RelE is the toxin of a bacterial toxin–antitoxin pair, or addiction module. The site considered here is a face of its β-sheet with the surrounding loops, and the binder is a helical minibinder of 64 residues.

Target sequence: MWQIHFTKKAEKDFSKLTPEIRKRIDRAIVEKLQTAPEKYLVPLAGDLTGFYKFRVGDYRLLCAREGVQLVVTVVRVAHRREVYS

Starting binder: HILIDNLIPGLYFMRKATKSKSIKRRITNLIDMLEDILRRGVEGAEDELLNIMMQIAKTQDDMQ

Predicted starting complex, target first:
Amino acid sequence: MWQIHFTKKAEKDFSKLTPEIRKRIDRAIVEKLQTAPEKYLVPLAGDLTGFYKFRVGDYRLLCAREGVQLVVTVVRVAHRREVYS
Amino acid sequence: HILIDNLIPGLYFMRKATKSKSIKRRITNLIDMLEDILRRGVEGAEDELLNIMMQIAKTQDDMQ
């Protein structure tokens, strides 16, 4: 079973969400990322970056994955329609 | 910077893979932003980089 960590920035992102959304994200982490992250993580701009996205409804988790240690680190949490540049 | 150096080729590949002019334009802007960070230096740009990476993720979603 994989360990899921949040950076301080990701914790801050997460804390701004409603309790309902936080529960949905927590459930998705337990059911999908902790059991089979390779099935649900989508590489960000190719496999060489070490970063991935994970979708939960209208939200995206930006993740770093280190398969040797069986750890997924969530570095950001954001709504899919958050600001474009 | 190893992360940016790996992101840029991936973005070029994504741009080549889509027929959408609007998505190509979004990817070009993201490439330009990453190259600008390289020119200015990566020190102090971590938050800007993470935001660009989130925009990449959203652009990938829109290509589906």
């Amino acid at each position: 079973m994989w360990q899921i960590h949040f950076t301080k920035k990701a914790e801050k992102d997460f804390s701004k969400l409603t309790p309902e959304i936080r529960k949905r994200i927590d459930r998705a982490i337990v059911e999908k990322l902790q059991t089979a992250p390779e099935k649900y993580l989508v590489p960000l701009a190719g496999d060489l970056t070490g970063f991935y996205k994970f979708r939960v409804g209208d939200y995206r988790l930006l993740c770093a994955r280190e398969g040797v240690q069986l750890v997924v680190t969530v570095v950001r949490v954001a709504h899919r329609r958050e600001v474009y540049s | 910077h190893i992360l940016i150096d790996n992101l840029i080729p991936g973005l070029y590949f994504m741009r080549k893979a889509t027929k959408s002019k609007s998505i190509k334009r979004r990817i070009t802007n993201l490439i330009d932003m990453l190259e600008d960070i390289l020119r200015r230096g990566v020190e102090g740009a971590e938050d800007e980089l993470l935001n660009i990476m989130m925009q990449i993720a959203k652009t990938q979603d829109d290509m589906q």

All structures and outcomes are computed, with effects on binding read from the scored interfaces of modelled complexes. Each mutant is made from, and compared with, the incumbent, the best design so far. Substitutions are always in the binder.

## Q55V

Gln55, on the binder's third helix, rests against RelE's Tyr84. With valine there, predicted binding is essentially unchanged. Val55 only grazes the tyrosine, suggesting that the original contact contributes little. The starting design remains the incumbent.

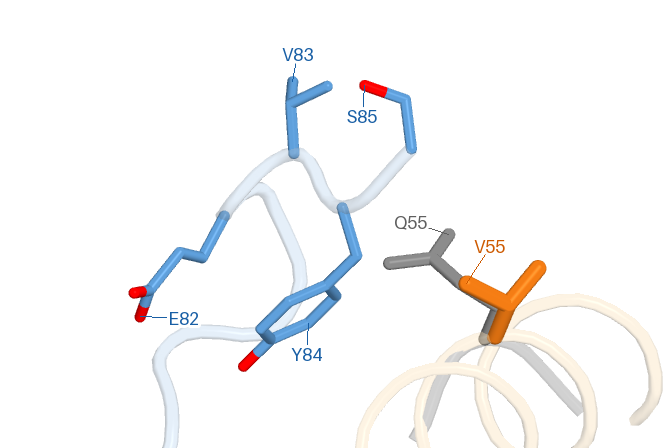
Q55V near RelE's Tyr84, with the old side chain gray, the new one orange and target residues blue. In every panel, a dashed line is a polar contact in that particular model; a bond that most other predictions lack is treated as absent in the text.

## Q55N

Asparagine shortens the same glutamine while keeping its amide. Again the score hardly moves, and the incumbent stays. Contact with RelE's Tyr84 fades, while binder Asn51 gains a hydrogen bond to the target's Ser85 backbone. Position 55 appears tolerant.

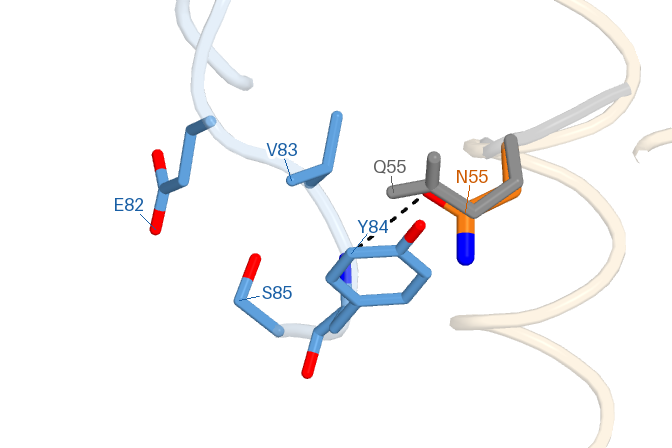
Q55N beside RelE's Tyr84 and Ser85.

## A57R

Binder Ala57 lies against RelE's Lys53 and hydrogen-bonds to it through its own backbone. The arginine mutant is predicted to bind far worse. No reliable complex emerges, plausibly because a long, positive side chain is crowded and repelled by the target's Lys53 and Arg60.

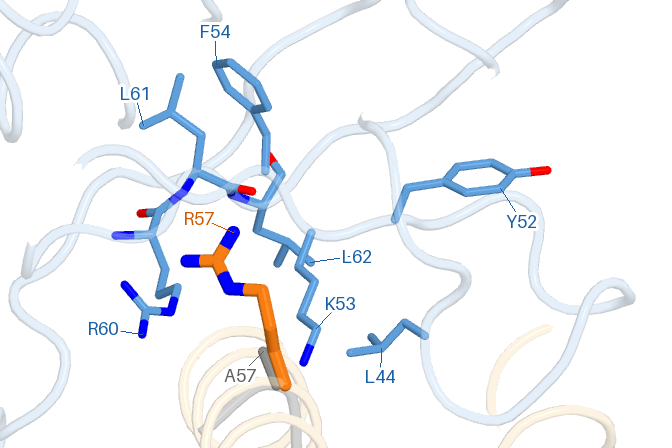
A57R laid onto the incumbent's pose, among RelE's Leu44, Lys53, Arg60 and Leu62.

## L3R/I56A/D61S

Binder Leu3, on the first helix, contacts RelE's Thr49 and Phe51. On the third, Ile56 meets target Leu44, and Asp61 forms salt bridges with target Lys53 and Arg60. Predicted binding is sharply reduced, and the binder cannot be placed with confidence. Losing hydrophobic packing and charge pairing together may be responsible.

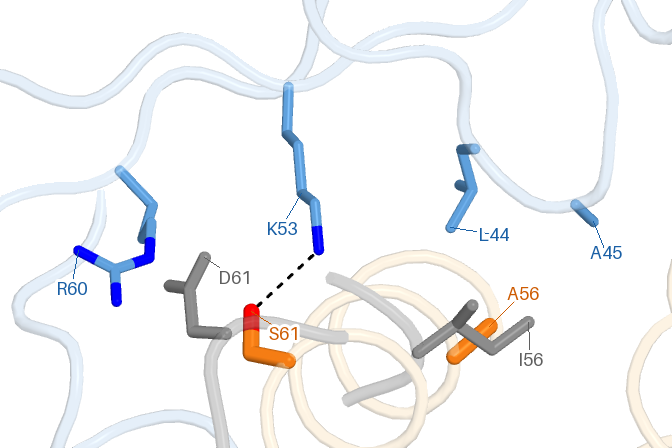
I56A and D61S with RelE's Leu44, Lys53 and Arg60.

## L50F/M54R

On the third helix, Leu50 touches RelE's Lys9, Val75 and Arg76, while Met54 covers RelE's Leu62, Arg76 and Ala78. The mutant is far inferior by the score and has no dependable pose. Arginine may bring charge into a greasy patch, or phenylalanine may be too bulky.

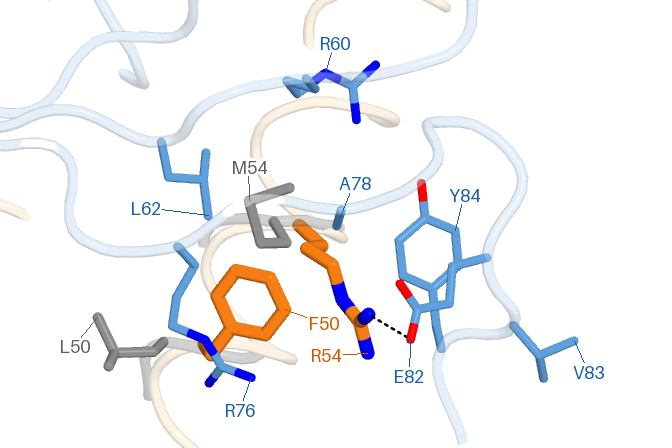
L50F/M54R near RelE's Leu62, Arg76 and Ala78.

## L11E/I56E

Binder Leu11 just brushes RelE's Ala45, and binder Ile56 sits on the neighbouring Leu44. With both turned to glutamate, the design is predicted to bind much more weakly. Its placement is uncertain, but burying a carboxylate against leucine is probably costly.

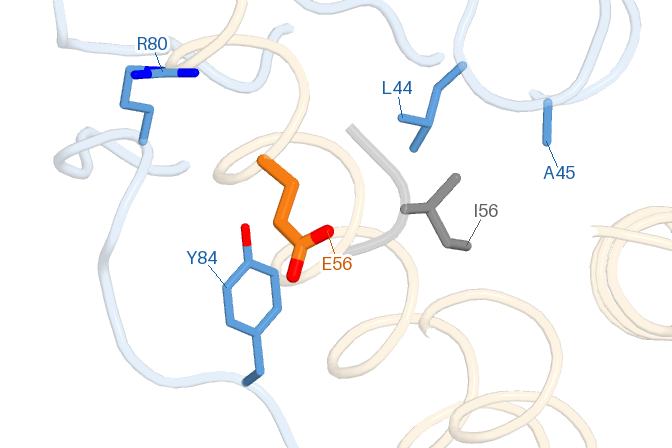
I56E laid onto the incumbent's pose, beside RelE's Leu44 and Ala45.

## L3F/K58R/D61S

These substitutions replace Leu3, against RelE's Thr49 and Phe51; Lys58, against its Tyr84; and Asp61, paired with its Lys53 and Arg60. Predicted binding is reduced. Phe3 keeps only the Phe51 contact, Arg58 reaches target Arg81 and hydrogen-bonds to its backbone, and binder Ala57 now touches Arg60. Ser61 offers hydrogen bonds in place of salt bridges, one plausible source of the loss.

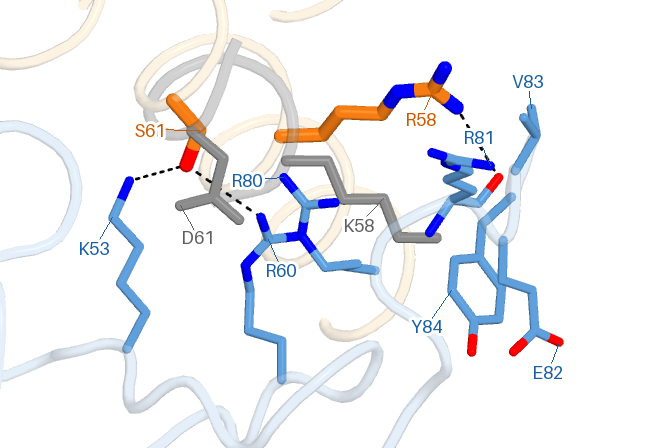
K58R and D61S with RelE's Lys53, Arg60, Arg81 and Tyr84.

## Y12K/Q55E/A57I

Binder Tyr12 has no steady partner, while Gln55 and Ala57 touch RelE's Tyr84 and Lys53, respectively. This mutant is predicted to bind better and becomes the incumbent. Lys12 stays unengaged and Glu55 grazes Tyr84, but Ile57 reaches target Leu44, Lys53, Arg60 and Leu62. Filling that space without arginine's charge is the likeliest benefit, though A57I is not tested alone.

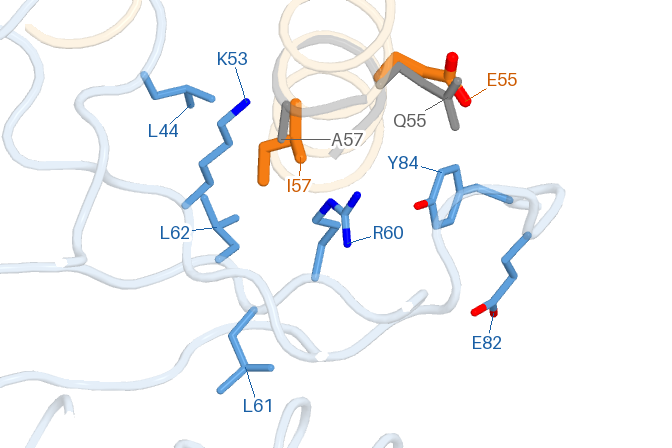
A57I and Q55E with RelE's Leu44, Lys53, Arg60, Leu62 and Tyr84.

## E55K/Q60F

Binder Glu55 skims RelE's Tyr84, and binder Gln60 hydrogen-bonds to the target's Ala45 backbone. By the score, the mutant is inferior. Lys55 leans on Tyr84 and bonds to its backbone, and Phe60 meets RelE's Val42 and Lys53. The new contacts may not repay the lost hydrogen bond or the added positive charge near a basic surface.

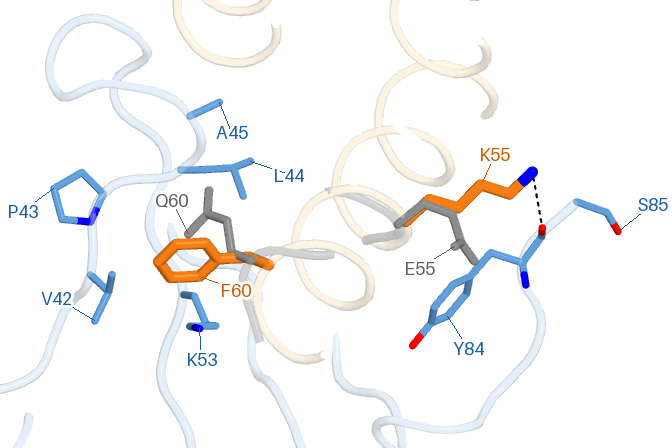
E55K/Q60F with RelE's Val42, Ala45, Lys53 and Tyr84.

## L50I/K58F

Binder Leu50 contacts RelE's Lys9, Val75 and Arg76; binder Lys58 touches target Tyr84 and hydrogen-bonds to the Glu82 backbone. Predicted binding is improved, and both substitutions carry forward. Ile50 keeps the same partners, while Phe58 lies against RelE's Arg80 and Arg81. An aromatic ring probably suits these arginines better than lysine does, although either substitution may contribute.

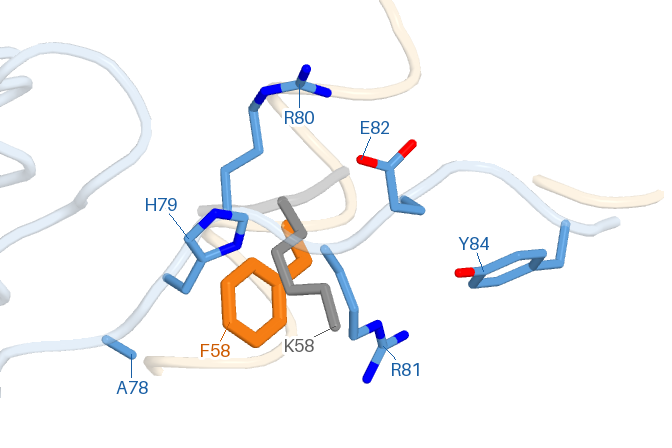
K58F with RelE's Arg80, Arg81, Glu82 and Tyr84.

## L11V/I50M/N51F

Binder Leu11 and Asn51 lightly touch RelE's Ala45 and Arg76, respectively, and binder Ile50 sits against target Lys9, Val75 and Arg76. The combination is predicted to bind worse. Val11 and Met50 keep their predecessors' contacts, and Phe51 finds no partner. Binder Met14 and Gln60 both let go of Ala45, the latter bonding to target Lys53 instead, so a looser hold on that loop may be responsible.

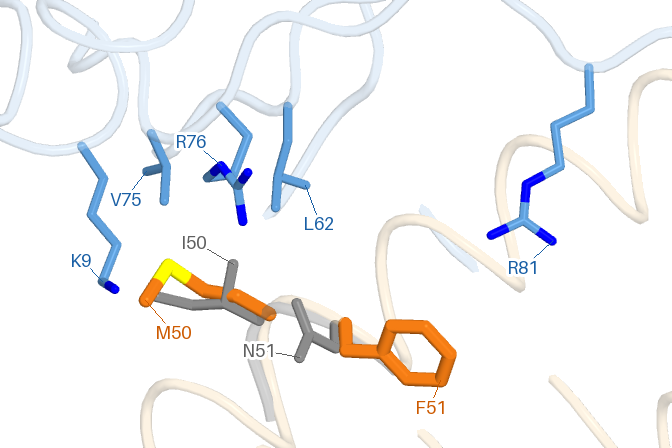
I50M and N51F near RelE's Lys9, Val75 and Arg76.

## L11T/M14S/Q60V

All three positions face RelE's Ala45: Leu11 brushes it, Met14 presses against it and Gln60 bonds to its backbone. Predicted binding is reduced. Thr11 remains marginal, and neither Ser14 nor Val60 holds a contact, probably because they are too short to reach the loop.

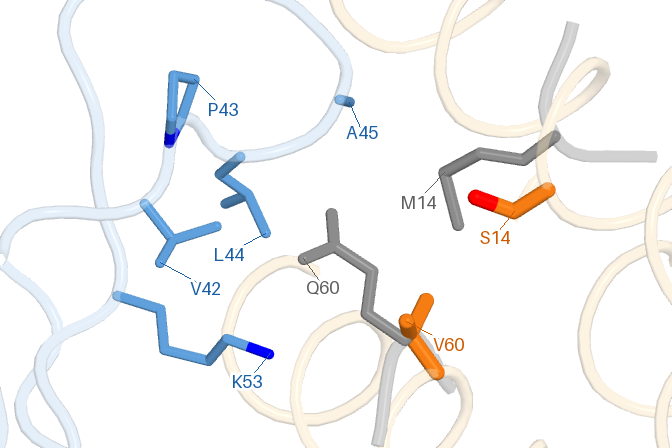
M14S and Q60V beside RelE's loop from Val42 to Ala45.

## D5R/I50L

Binder Asp5 makes no lasting contact, and Ile50, against RelE's Lys9, Val75 and Arg76, reverts to leucine. The mutant is predicted to bind more weakly. Leu50 loses Arg76, hinting that isoleucine fits this incumbent better, but Arg5, though unengaged, adds positive charge that could also matter.

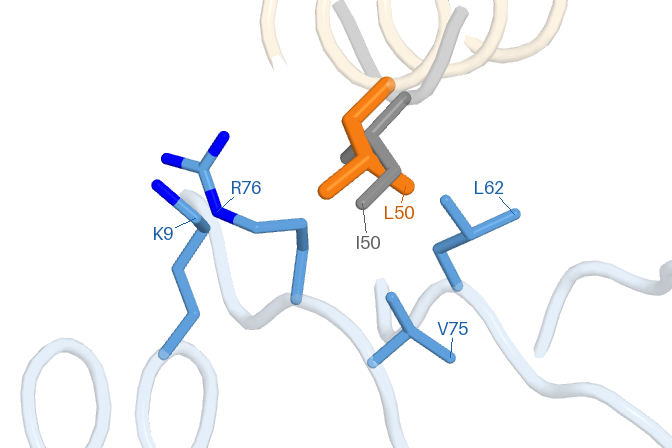
I50L with RelE's Lys9, Val75 and Arg76.

## D61Q

Binder Asp61 forms salt bridges with RelE's Lys53 and Arg60. Glutamine is inferior by the score. It hydrogen-bonds to target Arg60 and the Arg81 backbone and touches Arg80, while binder Gln60 switches from target Ala45 to Lys53. This single substitution suggests that neutral hydrogen bonds cannot replace the negative charge.

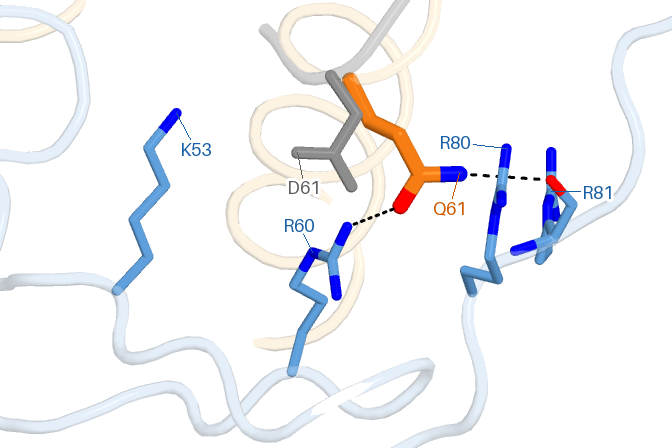
D61Q among RelE's Lys53, Arg60, Arg80 and Arg81.

## Q60M

Binder Gln60 hydrogen-bonds to the backbone of RelE's Ala45. With methionine, the design is predicted to bind more tightly and becomes the incumbent. Met60 gives up that bond and settles against target Leu44. A flexible nonpolar chain apparently gains more there than the polar contact provides.

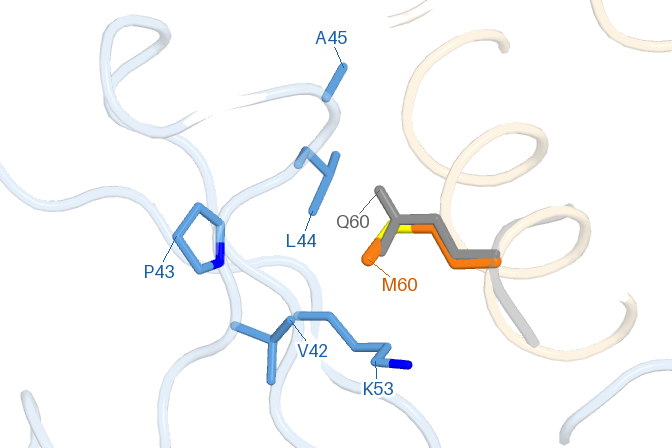
Q60M beside RelE's Leu44 and Ala45.

## N51Y/M60Y

Binder Asn51 grazes RelE's Arg76, and binder Met60 covers target Leu44. The double tyrosine mutant is predicted to bind worse. Tyr51 has no stable partner, and Tyr60 leaves Leu44, scarcely reaching RelE's Lys53. As with phenylalanine earlier, a rigid ring at 60 seems unable to lie where methionine does.

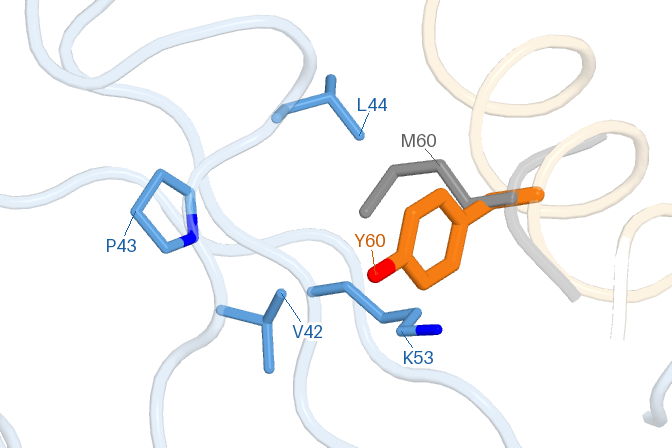
M60Y near RelE's Leu44 and Lys53.

## L7Y/G10I/M53Y

Binder Leu7 contacts RelE's Thr49, Gly10 lies just within reach of target Ala45, and Met53 nestles among target Leu44, Phe51 and Leu62. Predicted binding is greatly reduced. Tyr53 keeps those partners, Tyr7 meets Leu44 and Ala45, and Ile10 presses on Ala45. However, binder Leu3 loses Phe51, and binder Asn6 loses both Thr49 and its hydrogen bond to RelE's Leu48 backbone. The added bulk probably displaces the first helix.

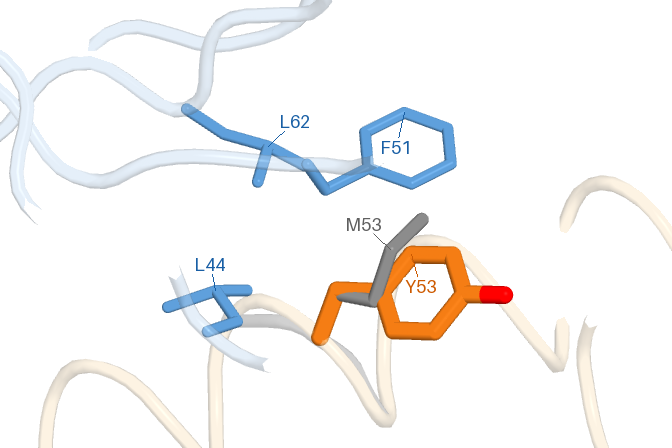
M53Y among RelE's Leu44, Phe51 and Leu62.

## The final design

The best design is the Q60M mutant, which carries Y12K/L50I/Q55E/A57I/K58F/Q60M relative to the start and is predicted to bind far better than it. Its interface is modelled confidently and includes a salt bridge from binder Glu55 to RelE's Arg81.

Final sequence: HILIDNLIPGLKFMRKATKSKSIKRRITNLIDMLEDILRRGVEGAEDELINIMMEIIFTMDDMQ

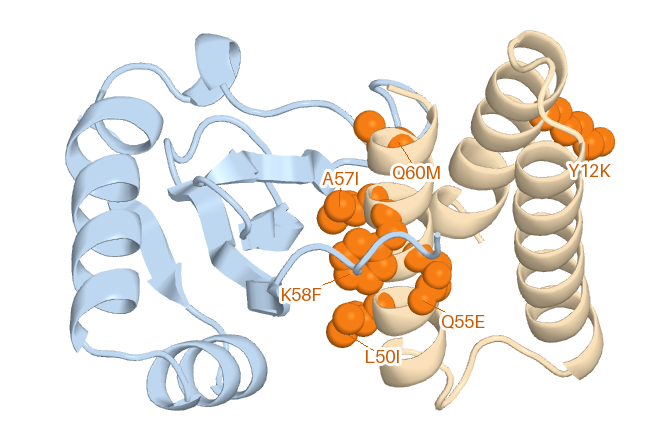
The final complex, with RelE pale blue, the binder pale orange and side chains that differ from the start as orange spheres.

## What RelE wants from a binder

The predictions favor a third helix that lays nonpolar side chains across RelE's Leu44, Phe51, Leu62 and Val75: isoleucine at binder positions 50, 56 and 57, and methionine at 53, 54 and 60. Of these, only Met60's advantage is isolated by a single substitution.

At the site's basic rim, they favor binder Asp61 paired with RelE's Lys53 and Arg60, and probably an aromatic residue at 58 against its Arg80 and Arg81. Binder Asp47, never varied, pairs with target Lys9, and position 55 is fairly forgiving. On the first helix, Leu3, Asn6, Leu7 and Met14 hold the target from Ala45 to Phe51.

The models disfavor arginine at binder position 57 and loss of the negative charge at 61. Combined substitutions also caution against charge at 54 or 56, rings or short side chains at 60, and extra bulk at 7, 10 and 53.